Scientist: The target is a carbonic anhydrase from the Parcubacteria group: MAPEEPSSHSCQAVVLHCIDFRFKKELDTYLNQRFPKGYDLISLAGSCMGLLSDEDHRKLLLEQFQISSRLHHPKTIALVQHEDCGAYGGSGAFRTPEEELEHQGQELQKASVLLKEHFSQHQIETYFIGLSGELVSM

The starting binder is a nanobody: QVQLVESGGGLVQPGGSLRLSCVDSRSILVVYARNWYRQAPGKERELVAALLVGGRIEYADSVKGRFTISRDNAKNTVYLQMRDLKPEDTAVYYCNLLQSPKEEDPPWGQGTQVTVSS

The predicted pose of the binder on its target:
């Protein structure tokens, strides 16, 4: 049974990403392709860092996910970290690009575990976006 | 898993050049690495060049300075420009695309034959 879109007030995903403007065009292109029926967007400097490092930011972000879930019923939470993130000290804080990617992958994994505890019914997707504009599934 | 199509191989004399193409007709936007491999008769498949997220490029020592990997975003095509070809470059060349650092290699395609012979 394909409903007549009784959820004209619903979307496919809620997405957490960083405010960094350098990645906006490419991320928007992918998200529109991945979630063509719509997605909610939460922007915070450092993205997943807000879930992991500061109780006040974590509370704020969890409230946003809860609001999105209640009002728009997304089935997917997507988490996006990016290359050269200022909240993490930029790429220069890492000895190699591989170390940066690994670290951001670990942040995504930790954030996923935390979110699964609060949103057990959601699918969680995790991405890293590089300065070239390409996304990596983490 | 994503399988791409290789082309551009052929027969060339030593010192010659070829440009191989690897076409992603599905316009995949999630990419960790775009790789070129080769397999010579009786040898294991080996990585020749990789274009990694962030624009970083890696080459096998045996081809550094002679081969160049590049991408044309408008054509969704990755190239391997091969210059100063040598008989030891004779092999079937394969490309692949990985969407995650943890992804296993997709099934290999037919590849494109490069033969360097006088």
């Amino acid at each position: 049974m394909a409903p007549e879109e009784p959820s004209s007030h619903s979307c496919q995903a809620v997405v957490l990403h960083c405010i960094d403007f350098r990645f906006k065009k490419e991320l928007d292109t992918y998200l529109n392709q991945r979630f063509p029926k719509g997605y909610d967007l939460i922007s915070l400097a450092g993205s997943c860092m807000g879930l992991l490092s500061d109780e006040d930011h974590r509370k704020l972000l969890l409230e946003q996910f809860q609001i999105s879930s209640r009002l728009h019923h997304p089935k997917t939470i997507a988490l996006v970290q990016h290359e050269d993130c200022g909240a993490y000290g930029g790429s220069g804080a890492f000895r190699t690009p591989e170390e940066e990617l690994e670290h951001q992958g670990q942040e995504l994994q930790k954030a996923s575990v935390l979110l699964k505890e609060h949103f057990s019914q959601h699918q969680i997707e995790t991405y890293f976006i590089g300065l070239s504009g390409e996304l990596v599934s983490m | 898993q994503v399988q791409l199509v290789e082309s551009g191989g052929g027969l060339v004399q030593p010192g010659g050049s070829l440009r191989l193409s690897c076409v992603d007709s599905r316009s995949i936007l999630v990419v960790y690495a775009r790789n070129w491999y080769r397999q010579a008769p009786g040898k294991e498949r080996e990585l020749v060049a990789a274009l990694l997220v962030g624009g970083r490029i890696e080459y096998a020592d045996s081809v550094k300075g002679r081969f160049t990997i590049s991408r044309d975003n408008a054509k969704n095509t990755v190239y391997l420009q091969m210059r100063d070809l040598k008989p030891e470059d004779t092999a079937v060349y394969y490309c692949n695309l990985l969407q995650s650092p943890k992804e296993e290699d997709p099934p290999w395609g037919q590849g494109t034959q490069v033969t360097v012979s006088s």

How does it sit?

Colleague: It has no reliable placement. All structures and binding effects here are computed predictions, not measurements. Numbering runs sequentially along each chain, without an antibody scheme.

Scientist: What does G55R do, in the binder's CDR2 loop?

Colleague: Gly55 has no dependable contacts to start from. The swap is predicted to impair binding. The mutant also lacks a settled position, so contacts cannot explain why.

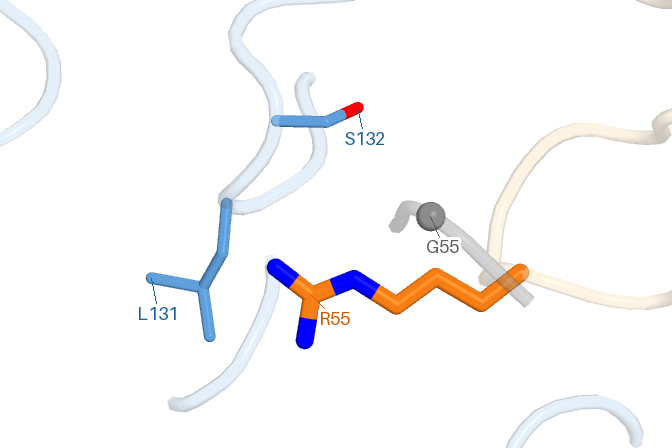
G55R with target Leu131 and Ser132, showing the old side chain in gray, the new in orange and target residues in blue. In every panel, a dashed line is a polar contact in that particular model; some don't hold up in repeat predictions, and the text doesn't count them.

Scientist: And V30T+G54P, in CDR1 and CDR2?

Colleague: Neither old residue has a defined partner. Predicted binding is far stronger, making this the current lead. Thr30 rests against target Tyr30, Tyr127 and Leu135, while Pro54 meets target Glu83 and Pro97. Proline may stiffen its loop, though the swaps share the credit.

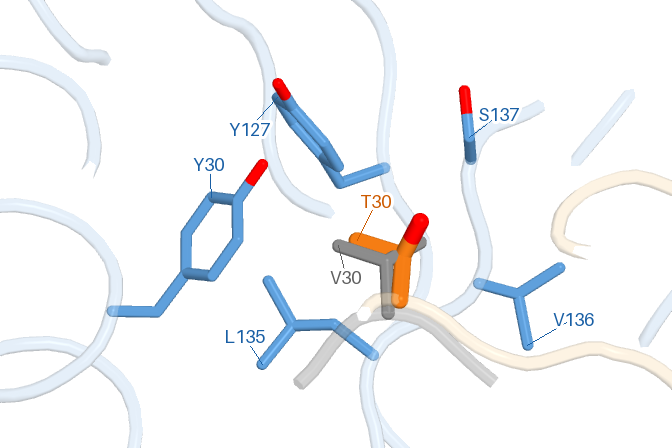
V30T with target Tyr30, Tyr127 and Leu135 through Ser137.

Scientist: What about Y32A+P101I?

Colleague: Tyr32 in CDR1 touches target Leu101 and Val136; Pro101 in CDR3 touches target Val136 and Met138. The mutant comes out far behind in the prediction. It has no convincing placement, perhaps because both rings fit that hydrophobic patch.

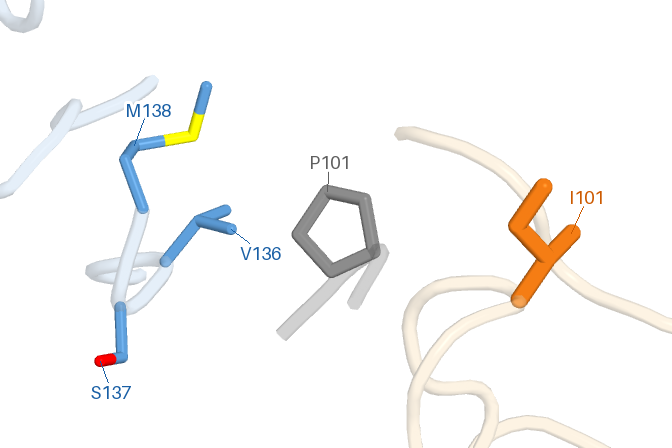
P101I laid onto the earlier pose, with target Val136, Ser137 and Met138.

Scientist: And P54V?

Colleague: Pro54 lies against target Glu83 and Pro97. Valine is expected to reduce affinity sharply. The binder's position becomes uncertain, suggesting that proline's backbone constraint matters.

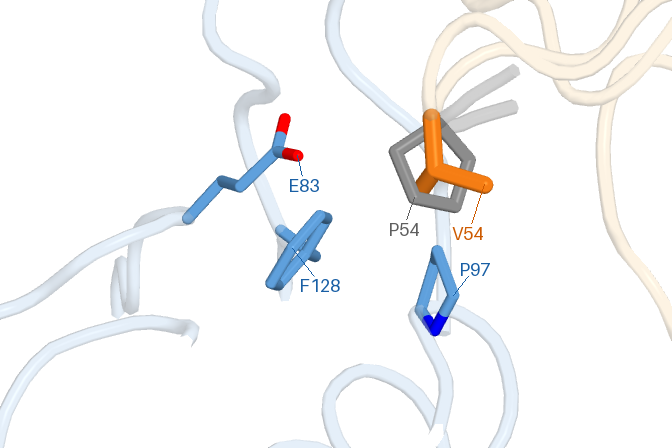
P54V with target Glu83, Pro97 and Phe128.

Scientist: What does G55R do on the current lead?

Colleague: Gly55 makes no lasting target contact. Here the swap is predicted to improve binding, and it is kept. Arg55 forms salt bridges with target Glu83 and Glu100, hydrogen-bonds to Ser91 and leans on Glu83 and Pro97. Binder Pro54 also reaches target Phe128. Presumably arginine pays off once the loop is positioned beside these acidic residues.

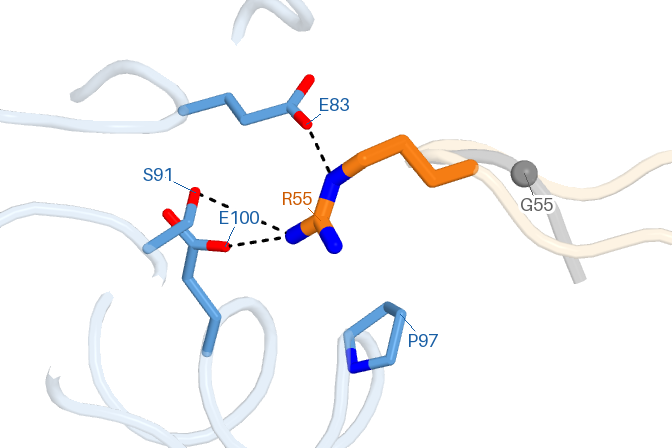
G55R with target Glu83, Ser91, Pro97 and Glu100.

Scientist: How about L52K, in CDR2?

Colleague: Leu52 has no consistent partner on the target. The mutant comes out ahead in the prediction and becomes the current lead. Lys52 has none either, so contacts leave the gain unexplained.

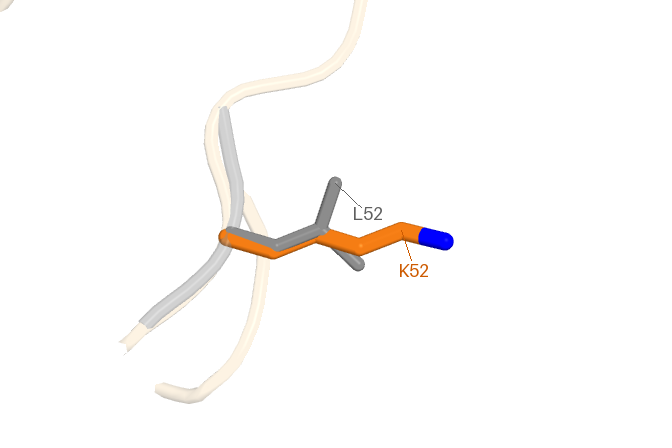
L52K, with no target residue close enough to draw.

Scientist: And I28V+L29G, in CDR1?

Colleague: Ile28 lacks a regular contact, while Leu29 touches target Tyr30 and Gln33. The pair is expected to enhance affinity and carries forward. Val28 now lies against the target helix at Thr29, Tyr30 and Gln33, while Gly29 only grazes the target. Binder Ser27 and the Val28 backbone hydrogen-bond to Gln33, although binder Asn73 loses its bond to target Glu134. Removing leucine's bulk may let the loop resettle.

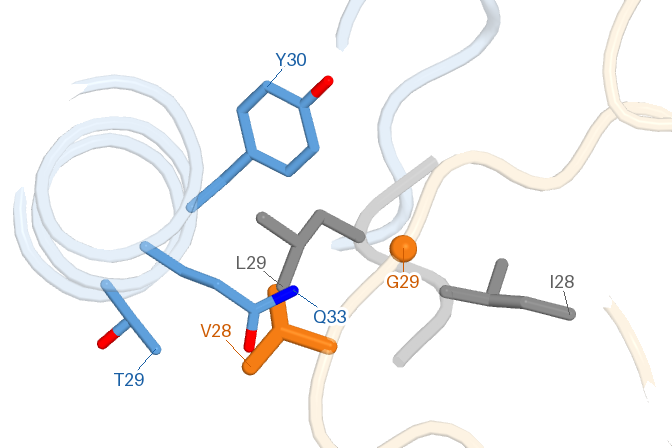
I28V+L29G with target Thr29, Tyr30 and Gln33, the old binder laid onto the new pose.

Scientist: What happens with Y32W+R56Q?

Colleague: Tyr32 contacts target Leu101 and Val136; Arg56 in CDR2 touches target Pro97 and salt-bridges Glu98. Predicted binding is essentially unchanged, so the current lead stays. Trp32 retains Val136, and Gln56 touches both former partners without the salt bridge. That bridge may be dispensable, unless the swaps offset each other.

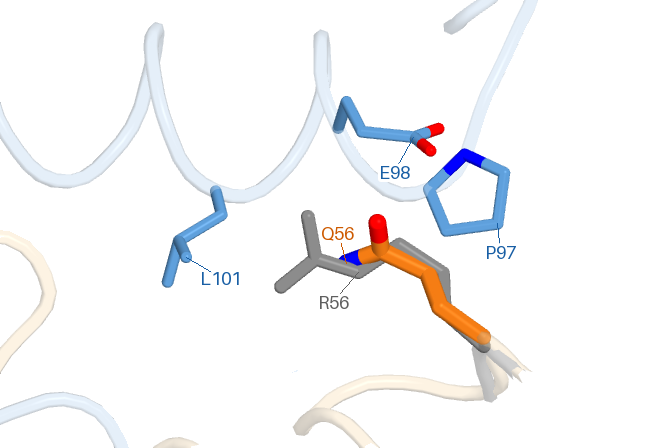
R56Q with target Pro97, Glu98 and Leu101.

Scientist: And R55L?

Colleague: Arg55 engages target Glu83, Ser91, Pro97 and Glu100. Leucine is predicted to diminish binding greatly. No trustworthy pose remains, probably because a hydrocarbon side chain cannot replace arginine's charge and hydrogen bonding.

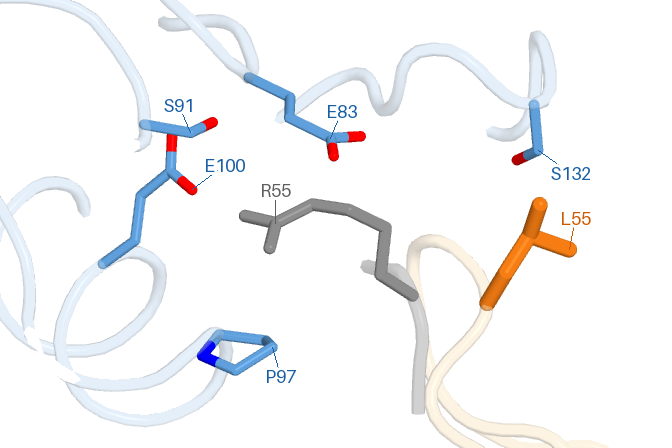
R55L laid onto the earlier pose, with target Glu83, Ser91, Pro97 and Glu100.

Scientist: What about Y32L?

Colleague: Tyr32 sits against target Leu101 and Val136. Predicted binding is far weaker. The binder loses its defined placement, suggesting that this spot needs a broad aromatic ring beyond simple hydrophobicity.

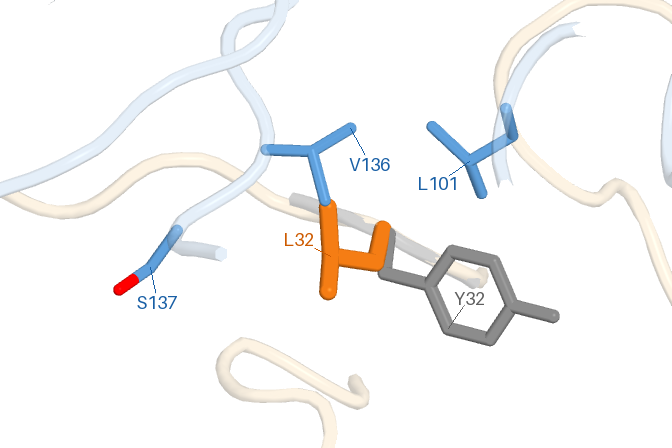
Y32L laid onto the earlier pose, with target Leu101, Val136 and Ser137.

Scientist: And Y32L+R56Y?

Colleague: Tyr32 has those same partners, and Arg56 meets target Pro97 and Glu98. This mutant falls far behind in the prediction. Leu32 keeps only Val136, and Tyr56 just brushes Glu98. Binder Pro54 loses target Leu101, and binder Arg55 loses its packing against Glu83 and its bond to Ser91. Y32L alone could account for the drop, leaving tyrosine's effect unclear.

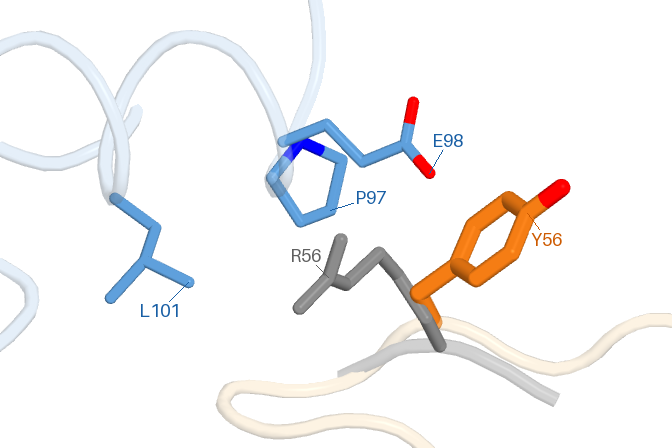
R56Y with target Pro97, Glu98 and Leu101.

Scientist: How does T30V+P54N fare?

Colleague: Thr30 contacts target Tyr30, Tyr127 and Leu135 through Ser137; Pro54 now touches target Glu83, Leu101 and Phe128. The pair is predicted to impair binding severely. Placement becomes unreliable, possibly through a loosened CDR2, though either swap could contribute.

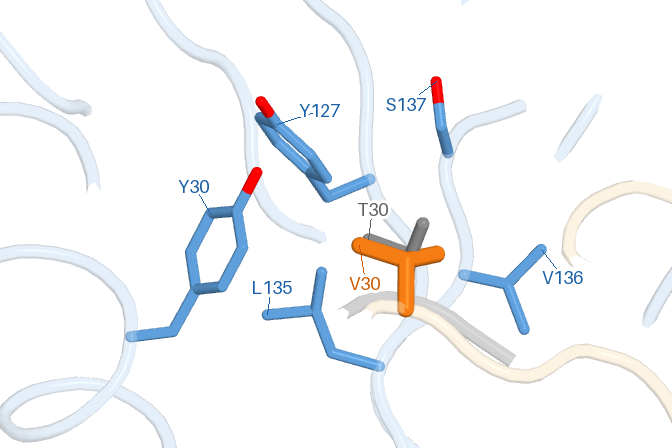
T30V with target Tyr30, Tyr127 and Leu135 through Ser137.

Scientist: And S27T+R55I?

Colleague: Ser27 hydrogen-bonds to target Gln33, and Arg55 bridges target Glu83 and Glu100. The swaps are expected to reduce affinity greatly. No clear pose emerges. Losing arginine is a plausible cause, given R55L, but threonine's part is unresolved.

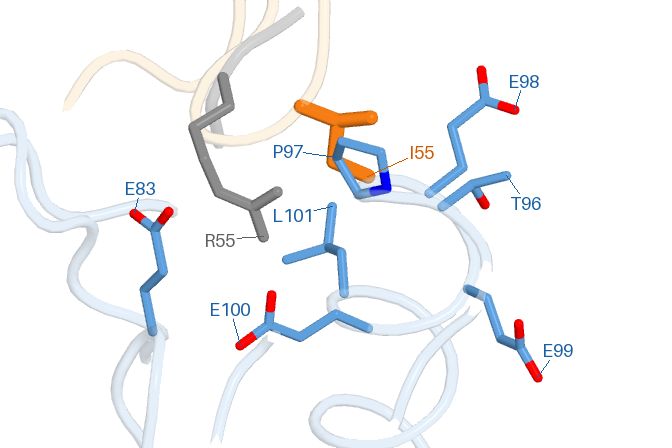
R55I laid onto the earlier pose, with target Glu83 and Thr96 through Leu101.

Scientist: What about T30V alone?

Colleague: Thr30 nestles among target Tyr30, Tyr127 and Leu135 through Ser137. Predicted binding is weaker. Val30 loses Tyr127 and Ser137. Binder Gly29 gains a backbone bond with target Leu135, but binder Ser27 and Val28 lose their bonds to target Gln33. Since valine is nearly threonine's size, the hydroxyl may help seat the loop.

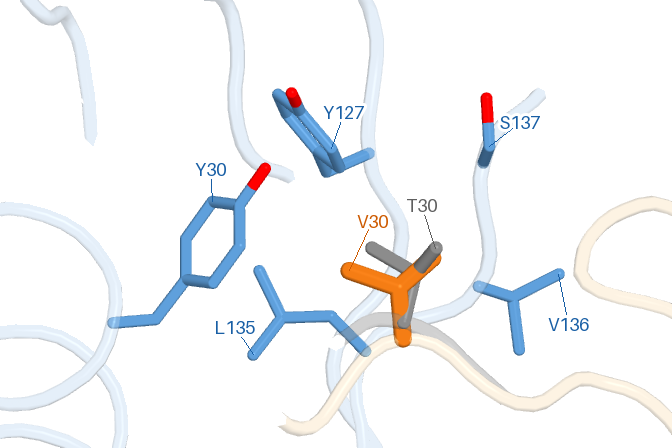
T30V beside target Tyr30, Tyr127, Leu135, Val136 and Ser137.

Scientist: And T30W?

Colleague: Thr30 occupies that same niche between target helix and strands. Tryptophan is predicted to diminish binding sharply. The binder finds no dependable position, probably because the rings are too bulky.

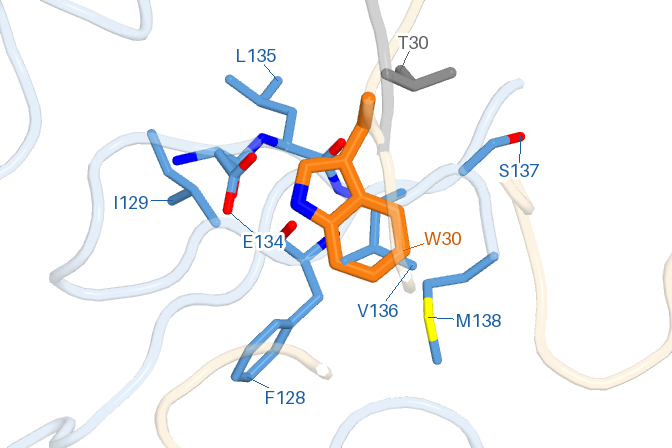
T30W laid onto the earlier pose, with target Phe128, Ile129 and Glu134 through Met138.

Scientist: What does V31T+S100V do?

Colleague: Val31 in CDR1 pairs backbone to backbone with target Leu135; Ser100 in CDR3 touches target Ser137 and hydrogen-bonds to its backbone. The mutant comes out far behind in the prediction. Its placement is uncertain. Losing serine's hydroxyl may disturb attachment along this strand, but neither swap is isolated.

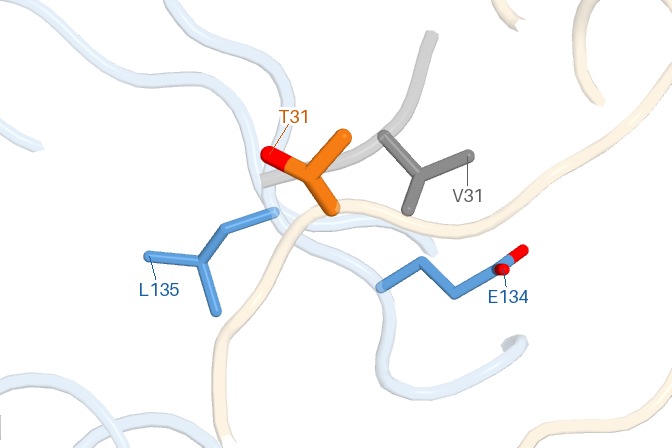
V31T laid onto the earlier pose, with target Glu134 and Leu135.

Scientist: And R34K+P101R?

Colleague: Arg34 in CDR1 salt-bridges target Glu134, and Pro101 rests on target Val136 and Met138. The pair is expected to reduce affinity. Lys34 preserves the bridge, while Arg101 instead touches target Leu101 and bridges Glu102. Binder Ser100 loses its bond to target Ser137. The added charge pair apparently fails to repay the lost strand contacts.

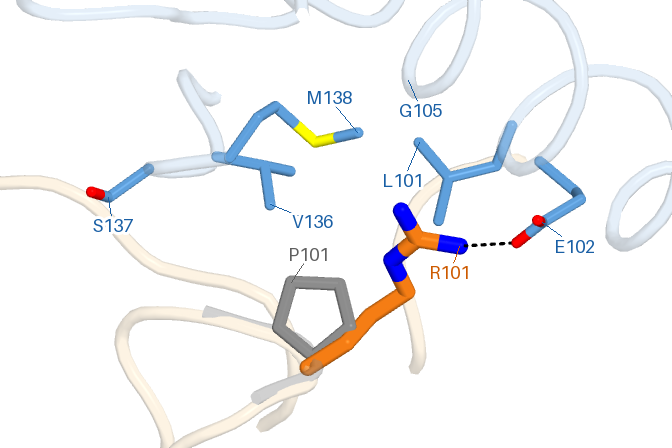
P101R with target Leu101, Glu102 and Val136 through Met138.

Scientist: How about P54F?

Colleague: Pro54 fits against target Glu83, Leu101 and Phe128. Predicted binding is much weaker. Phe54 keeps those partners and adds Pro97, but binder Val53 loses target Phe128 and Glu134, and binder Arg55 stops packing against Glu83. The larger ring likely displaces its neighbors.

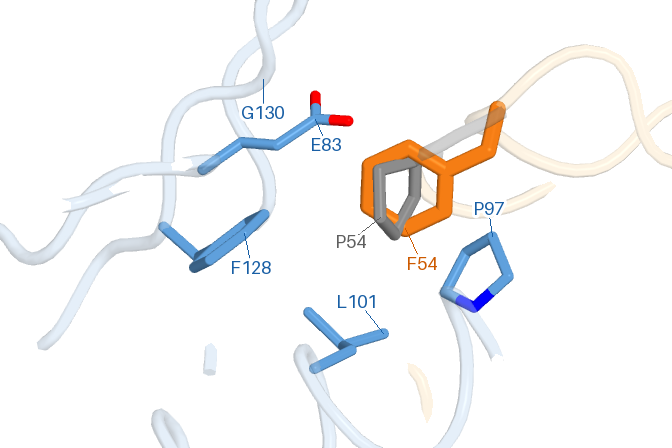
P54F with target Glu83, Pro97, Leu101 and Phe128.

Scientist: Which design is best overall?

Colleague: The one carrying I28V+L29G+V30T+L52K+G54P+G55R. Its modeled interface is confident, and its predicted binding is far stronger than the starting design's.

Its sequence is: QVQLVESGGGLVQPGGSLRLSCVDSRSVGTVYARNWYRQAPGKERELVAALKVPRRIEYADSVKGRFTISRDNAKNTVYLQMRDLKPEDTAVYYCNLLQSPKEEDPPWGQGTQVTVSS

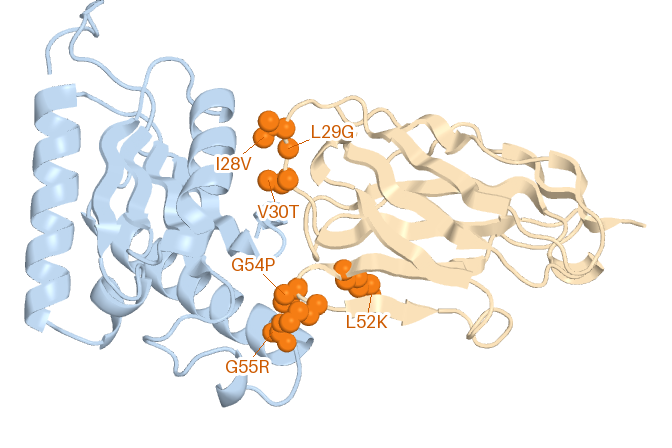
The whole final complex, with the target pale blue, the binder pale orange and side chains that differ from the start as orange spheres.

Scientist: So what does this target want from a binder?

Colleague: The predictions favor a close fit along the target strand from Glu134 to Ser137. Binder Val31 and Gln99 pair with its backbone, Ser100 adds a hydrogen bond, and Arg34 and framework Arg71 salt-bridge Glu134. Around that strand, they favor small, polar threonine at binder position 30, an aromatic at 32 and proline at 101, though that proline is only ever changed alongside another residue.

In CDR2, they favor compact, rigid proline at 54 and arginine at 55, facing target Glu83 and Glu100. Lysine at 52 helps for unclear reasons, and position 56 may tolerate glutamine. Against the target helix, valine at 28 with glycine at 29 is preferred, with binder Ser27 bonding to target Gln33.

The predictions argue against bulky rings or valine at binder positions 30 and 54, aliphatic replacements at 32 and 55, and new contacts that come at the expense of neighboring ones.